Antibody Fv variants against ribosomal silencing factor RsfS

The target was ribosomal silencing factor RsfS from Nitrospinota: MRESLSELQQLVVDAATEKKASNIILLDLRNRTDLTDYFLICSGNSKVQVQAIADNILEKTSGTPYDAVAQEGYQQGNWVILDLGDMIVHIFLQEVRTHFDLERLWGDVPVIAAMSE

Starting Fv, numbered sequentially along each chain: VH: QVQLVQSGAEVKKPGASVKVSCKASGYTFRYGPIHWVRQAPGQGLEWMGYIEILLGNTNYHQNFKDRVTMTRDTSISTAYMELSRLRSDDTAVYYCARNRFFFPDDAQFEPWGQGTTVTVSS VL: DIVMSQSPSSLSASVGDRVTITCKSSQSLYKEGVDENFLAWYQQKPGKSPKLLIYWASNRASGVPDRFSGSGSGTDFTLTISSLQPEDFATYYCQQFYSGITFGQGTKLEIK

Modelled complex:
């Protein structure tokens, strides 16, 4: 069962989907930490696509209350982190994503949305 | 400059507990795990476990799982390692180390704390 | 746990020598999807904390002199110091991070 998405969540999901991000998972950290509210995890099939997904998210959040405060990994394109404050976006090269056992690390964090495409 | 500064040396009796602090500076203390590694006198490095800062999730090596507790206080950028039911063979230098990467499974340590000597003697 | 075996456990060498330290793992440290070997090397001087030298088997960490190099893949890895300097007196550890974390037992390098 899926709940309706917040403004931030919908903005980032839409930006990622525009660049054909796959395996989108949105996690709710609000009851686990006070450092951020959400993780958005998604994948691209090439380093160029990972960078394009990151670029589009940054473009759509720029000039809003959700401006990025930090980013990591953009140049390598293996795993890009965009820190939007209330949300941390993880954009993986799909092959790299399987290296990180995300279910073991975050499997107990509630899932708000999951899109398998 | 990224830096980890640990609490001072401790002398304990067998059966007691010790709690070592590790204060981080020079980076945003919301990413990357803090790992704990110890080194007995004249011995090599022994990994004890980690704490992940965002969620506070821990992963302990089986040798320590029943005696170690790792915590963090994000308001003062500090991680803690507490080892209970101390034995004489727990005498060691205890290091904290920052994982360079967000996920603990990609564990390359830089920097390390200066070390905390814990001596357990009867 | 993945067992890491270093060789030799100690050696003596002169300034200017080429030094080779080996590290063997009980299973492959290569992850095909990442295309990297999950192996690091550390230097530890007496009374000091360890210092990262090499990550992903062959990449020098920032500030590490180019006389240090790492090589190998799979289960067999080598740290080479091409021209030993007096400040290279230390114990050297390999570390796997393929599955869990284990260190080799260390190689103590002494200068004659």
């Amino acid at each position: 069962m899926r709940e309706s998405l917040s403004e931030l969540q919908q903005l980032v999901v839409d930006a990622a989907t525009e660049k054909k991000a796959s395996n989108i998972i949105l996690l709710d950290l609000r009851n686990r930490t006070d450092l951020t509210d959400y993780f958005l995890i998604c994948s691209g099939n090439s380093k160029v696509q990972v960078q394009a997904i990151a670029d589009n998210i940054l473009e759509k959040t720029s000039g809003t209350p959700y401006d990025a405060v930090a980013q990591e990994g953009y140049q390598q394109g293996n795993w890009v982190i965009l820190d939007l404050g209330d949300m941390i976006v993880h954009i993986f090269l799909q092959e790299v994503r399987t290296h990180f056992d995300l279910e073991r690390l975050w499997g107990d964090v509630p899932v708000i949305a999951a899109m398998s495409e | 400059q990224v830096q980890l500064v640990q609490s001072g040396a401790e002398v304990k009796k067998p059966g007691a507990s010790v709690k070592v602090s590790c204060k981080a500076s020079g980076y945003t203390f919301r990413y990357g795990p803090i790992h704990w590694v110890r080194q007995a006198p004249g011995q090599g490095l022994e990994w004890m476990g980690y704490i992940e800062i965002l969620l506070g999730n821990t992963n302990y090596h089986q040798n320590f799982k029943d005696r170690v507790t790792m915590t963090r206080d994000t308001s003062i950028s500090t991680a803690y390692m507490e080892l209970s039911r101390l034995r004489s063979d727990d005498t060691a230098v205890y290091y904290c180390a920052r994982n360079r990467f967000f996920f603990p499974d990609d564990a390359q340590f830089e920097p390390w704390g200066q070390g905390t000597t814990v001596t357990v003697s009867s | 746990d993945i067992v890491m075996s270093q060789s030799p456990s100690s050696l003596s060498a002169s300034v200017g020598d080429r030094v080779t330290i080996t590290c063997k793992s009980s299973q492959s440290l290569y992850k095909e999807g990442v295309d990297e070997n999950f192996l690091a090397w550390y230097q530890q001087k007496p009374g000091k904390s360890p210092k990262l030298l090499i990550y992903w088997a062959s990449n020098r960490a920032s500030g590490v002199p180019d006389r240090f190099s790492g090589s190998g893949s799979g289960t067999d890895f080598t740290l080479t110091i091409s021209s030993l300097q007096p400040e290279d007196f230390a114990t050297y550890y390999c570390q796997q991070f393929y599955s869990g974390i284990t260190f080799g037992q260390g190689t103590k390098l002494e200068i004659k």

All structures and outcomes here came from computational prediction, not lab measurement.

The first candidate carried light-chain K31→L, which was predicted to boost binding greatly. In CDR-L1, lysine had rested against target H99; leucine reached both target E95 and H99, and nearby light-chain V34 gained a backbone hydrogen bond to target K47. A compact nonpolar side chain may have suited this helical surface better than a long charged one. This became the running best.

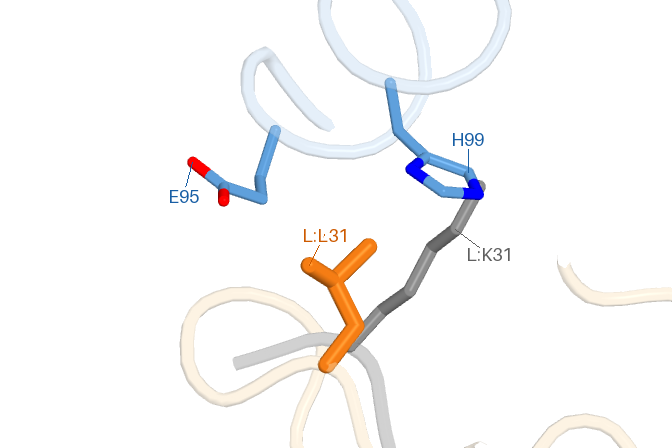
Light-chain K31→L near target E95 and H99, with the old binder laid onto the new pose (old side chain gray, new orange, target residues blue). Throughout, dashed lines are the polar contacts of just the one model drawn; the description keeps to bonds found in a majority of the models.

Light-chain Y98→F left predicted binding about the same. Both CDR-L3 rings lay against target H99, and the hydrogen bond to it came from the binder's backbone, so the hydroxyl appeared dispensable. The swap was not kept.

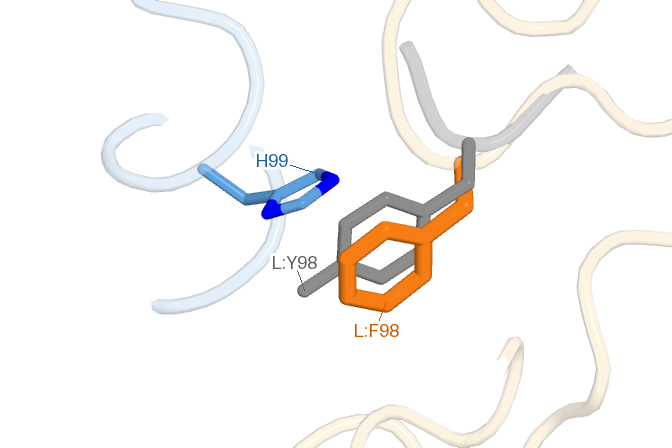
Light-chain Y98→F beside target H99.

For heavy-chain L54→Q, the predicted effect was neutral. In CDR-H2, glutamine gave up leucine's packing against target L29, T33 and T36, but kept the backbone hydrogen bond to T33 and the contacts with L35 and F39. The site seemed to tolerate a polar side chain, though leucine stayed.

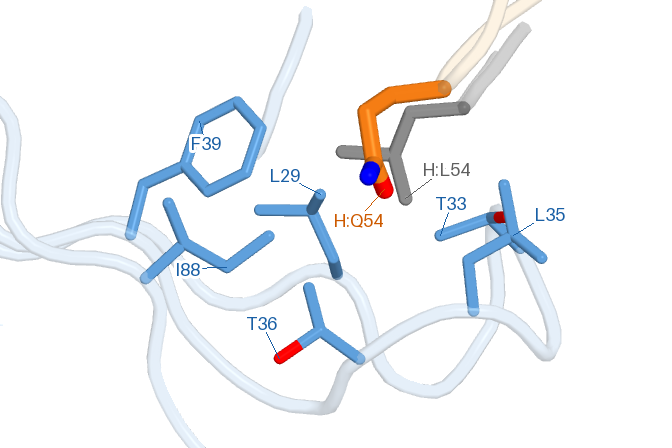
Heavy-chain L54→Q among target L29, T33, L35, T36, F39 and I88.

Combining heavy-chain N57→M with light-chain L31→K and G33→A was expected to hurt badly. The complex could not be placed with confidence, leaving the new contacts unknown. Methionine lacked the amide that had hydrogen-bonded to the backbone of target L105, and lysine undid the earlier favorable swap. Either could have mattered, as could the alanine, and all three were dropped.

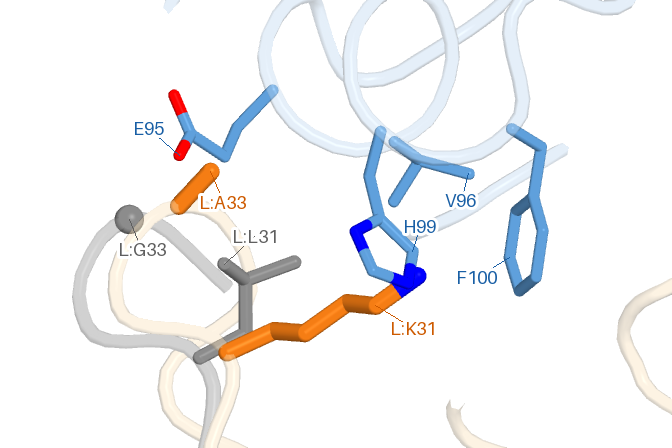
Light-chain L31→K and G33→A, laid onto the earlier design's pose, near target E95, V96, H99 and F100.

Heavy-chain R30→N with L54→T made little predicted difference. Asparagine still touched target L35 but lost arginine's salt bridge to target D83 and its hydrogen bonds to the target backbone. Threonine held the same contacts as glutamine had. The contacts did not explain why the losses cost so little, and the running best stood.

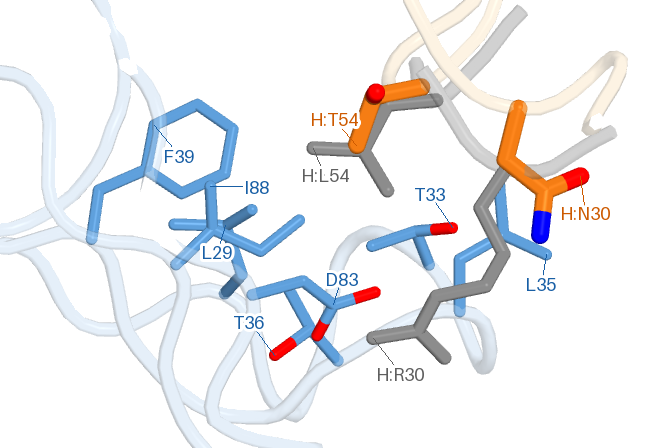
Heavy-chain R30→N and L54→T, with target residues including T33, L35, F39 and D83.

The next candidate, heavy-chain F102→W with D105→M, was expected to help. In CDR-H3, tryptophan kept phenylalanine's contacts with target E72 and I81, spread onto A70 and Q71, and added a backbone hydrogen bond to E72. Methionine, like aspartate, lay against target F100. Wider coverage of the target's strand and a nonpolar partner for its aromatic ring were both plausible causes. The pair entered the running best.

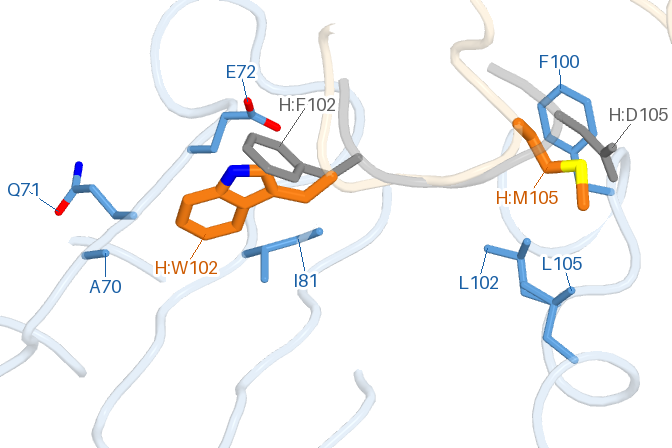
Heavy-chain F102→W and D105→M, with target residues including A70, Q71, E72, I81 and F100.

Heavy-chain L54→I, F103→A and P104→L together had a positive predicted effect. Isoleucine kept the backbone bond to target T33 and the contact with F39. Alanine gave up target F92, V96 and F100 but still touched W79, which leucine now met too, whereas proline had had no steady partner. Redistributing nonpolar bulk around target W79 may have improved the fit, although no swap was tested alone. All three were carried forward.

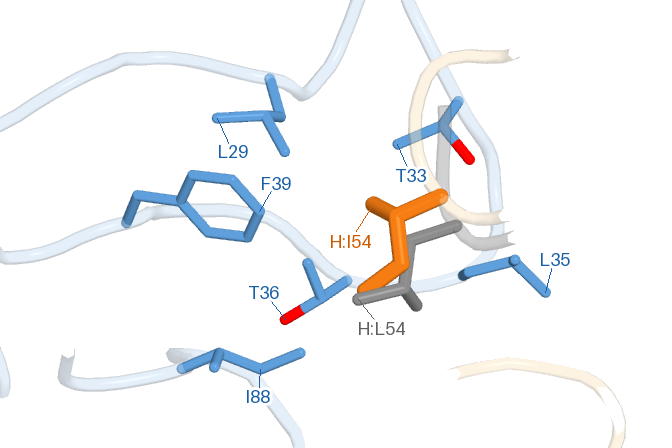
Heavy-chain L54→I among target L29, T33, L35, T36, F39 and I88.

Heavy-chain Y31→F plus light-chain L31→Y was predicted to diminish binding sharply. Without its hydroxyl, the heavy-chain ring lost a hydrogen bond to target D83, though it gained contact with I81 and I88. The light-chain tyrosine touched only target H99, and the light chain's backbone bonds to target E95 and H99 disappeared. A lost polar partner, an oversized ring or both could have been responsible. Neither swap was kept.

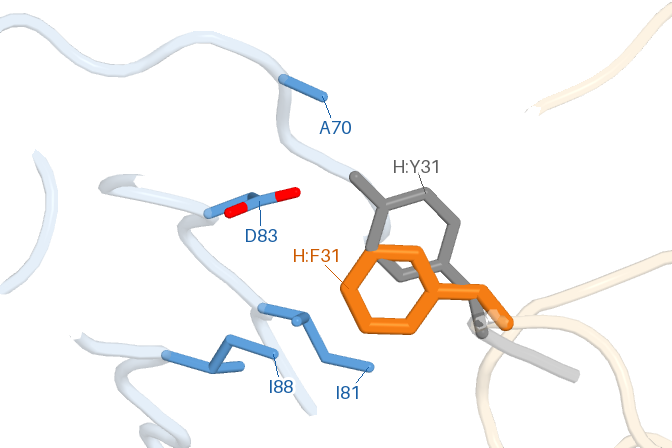
Heavy-chain Y31→F near target A70, I81, D83 and I88.

With light-chain G33→H and F97→Y, expected binding hardly moved. Histidine retained glycine's backbone bond to target E95 and added packing and a side-chain hydrogen bond there, while either ring at light-chain 97 only grazed target F100. The extra contacts brought no evident gain, and the running best was unchanged.

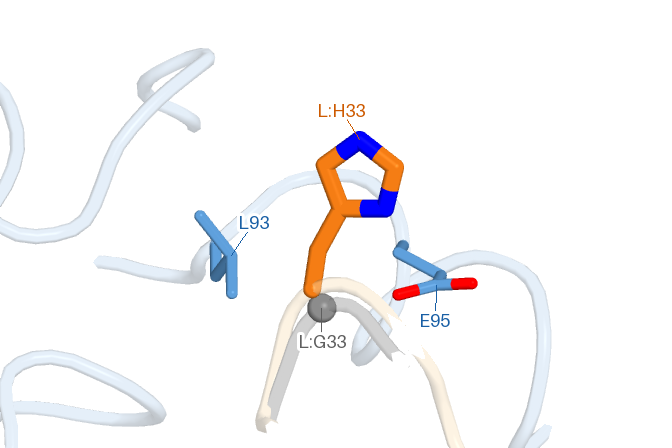
Light-chain G33→H beside target L93 and E95.

The predicted effect of heavy-chain Y50→H with light-chain F38→W was strongly negative. Tyrosine had merely brushed target L105, and histidine found no steady partner; tryptophan met target F100 just as phenylalanine had. Elsewhere, heavy-chain W102 lost target A70 and Q71, and heavy-chain M105 lost target N78, suggesting an indirect disturbance of CDR-H3. The pair was discarded.

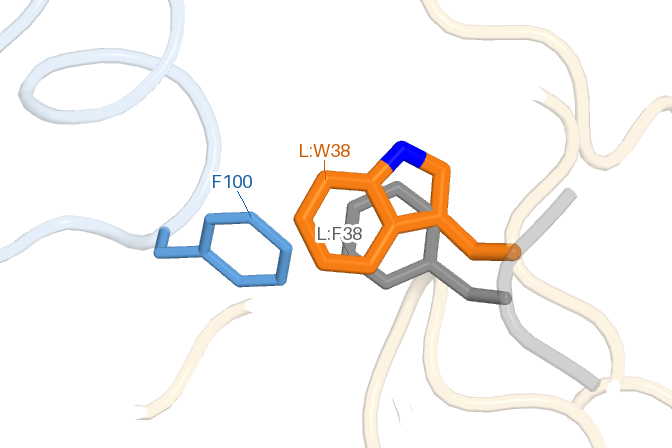
Light-chain F38→W beside target F100.

Heavy-chain L104→I with light-chain G33→R was expected to hurt. Isoleucine touched target L102 instead of W79. Arginine formed a salt bridge with target E95, but glycine's backbone bond to that residue was lost, as was its contact with light-chain L31. The new charge pair apparently did not make up for the other changes, and both swaps were left behind.

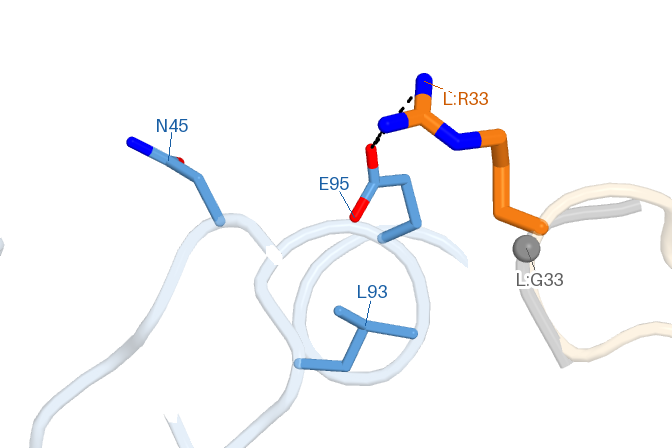
Light-chain G33→R near target N45, L93 and E95.

On its own, light-chain L31→V was predicted to diminish binding. Valine only skimmed target E95 and H99, where leucine had sat firmly, which suggested that this position needed reach as well as nonpolar character. Leucine was retained.

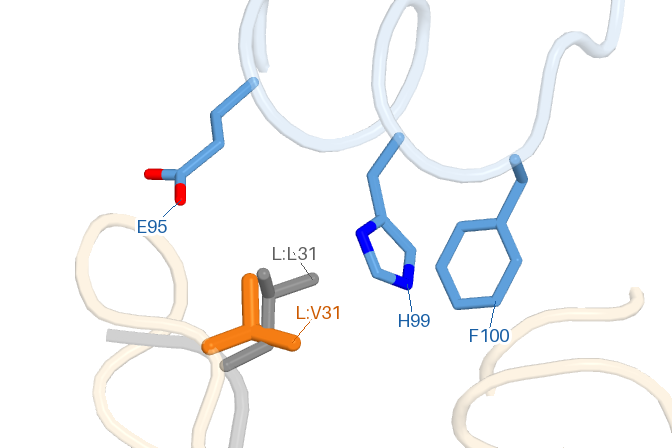
Light-chain L31→V near target E95, H99 and F100.

A candidate combining heavy-chain Y50→V and W102→R with light-chain V34→Q was expected to hurt severely. Arginine made a salt bridge to target E72 but lost tryptophan's backbone bond and its coverage of target A70, Q71 and I81. Glutamine hydrogen-bonded to target N78 while losing the backbone bond to target K47, and heavy-chain V50 had no steady contact. Losing the broad ring was a plausible cause, though not an isolated one. None of these swaps was kept.

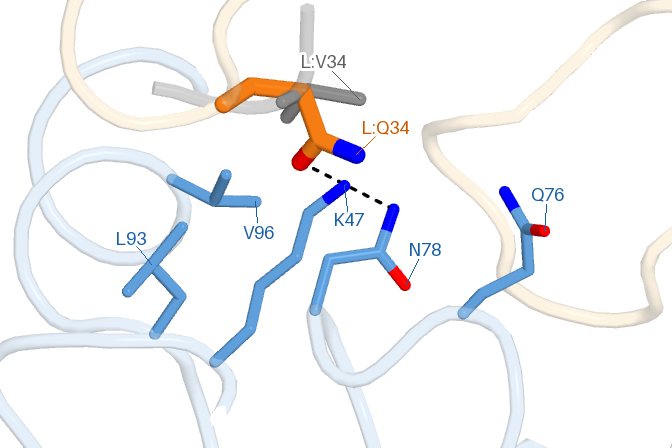
Light-chain V34→Q among target K47, Q76, N78, L93 and V96.

Heavy-chain G32→Y with F101→G was predicted to boost binding. Neither residue at heavy-chain 32 steadily touched the target, and glycine at 101 kept only a trace of phenylalanine's contact with target E72. The contacts did not explain the gain; moving bulk from CDR-H3 to CDR-H1 might have changed how the loops supported each other. This became the running best.

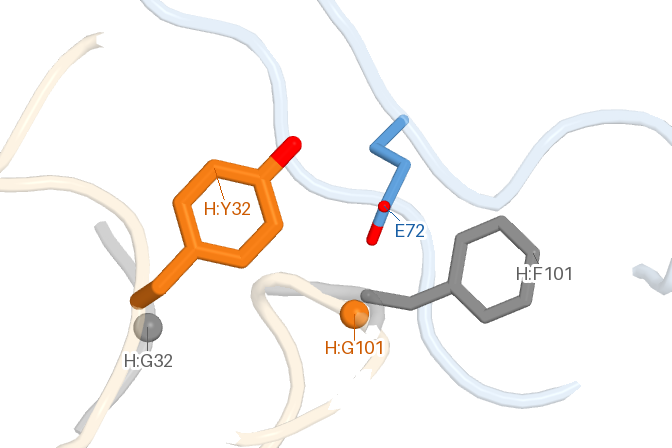
Heavy-chain G32→Y and F101→G near target E72.

Light-chain G33→E was expected neither to help nor to hurt. Glutamate lay against target E95, bringing like charges together, and glycine's backbone bond was lost, as was the contact between light-chain L31 and target E95. This spot seemed forgiving, but the swap was not adopted.

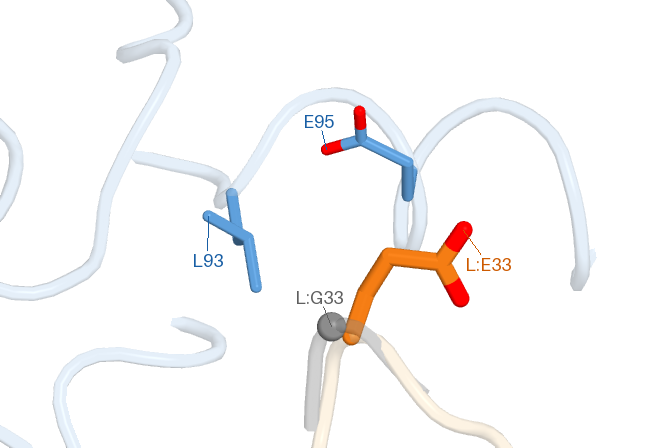
Light-chain G33→E beside target L93 and E95.

Light-chain D35→Y had essentially no predicted effect. Both side chains only grazed target K47. Light-chain L31 and G33 again lost their links to target E95, suggesting that those links were not essential. The running best stayed.

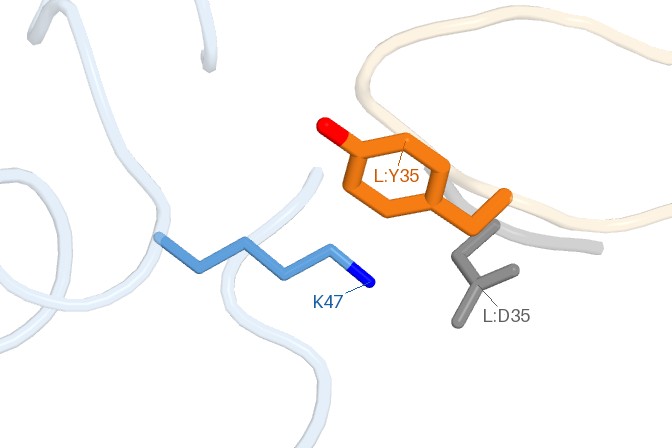
Light-chain D35→Y beside target K47.

The overall best carried light-chain K31→L and heavy-chain G32→Y, L54→I, F101→G, F102→W, F103→A, P104→L and D105→M. It had a confidently modelled interface and was predicted to bind far better than the start.

Its sequence was: VH: QVQLVQSGAEVKKPGASVKVSCKASGYTFRYYPIHWVRQAPGQGLEWMGYIEIILGNTNYHQNFKDRVTMTRDTSISTAYMELSRLRSDDTAVYYCARNRGWALMDAQFEPWGQGTTVTVSS VL: DIVMSQSPSSLSASVGDRVTITCKSSQSLYLEGVDENFLAWYQQKPGKSPKLLIYWASNRASGVPDRFSGSGSGTDFTLTISSLQPEDFATYYCQQFYSGITFGQGTKLEIK

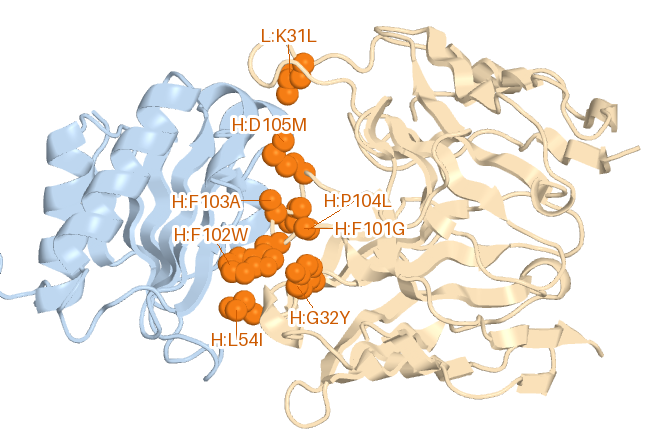
The whole final complex, with the target pale blue, the binder pale orange and side chains that differ from the start as orange spheres.

Overall, the predictions favored a largely nonpolar CDR-H3: a broad aromatic ring at heavy-chain 102 over target A70 to E72 and I81, then alanine, leucine and methionine at heavy-chain 103 to 105 around target W79 and F100. These preferences came from grouped swaps, as did that for heavy-chain Y32 with G101. The clearest individual preference was for leucine at light-chain 31, beside target H99, over lysine or the shorter valine. Heavy-chain 54 accepted several side chains while keeping its backbone bond to target T33.

The predictions also favored retaining heavy-chain Y31 and N57, with their hydrogen bonds to target D83 and L105, along with heavy-chain Y50 and light-chain V34 and F38, although each was changed only in combination. They disfavored candidates that gave up nonpolar packing while gaining salt bridges to target E72 or E95.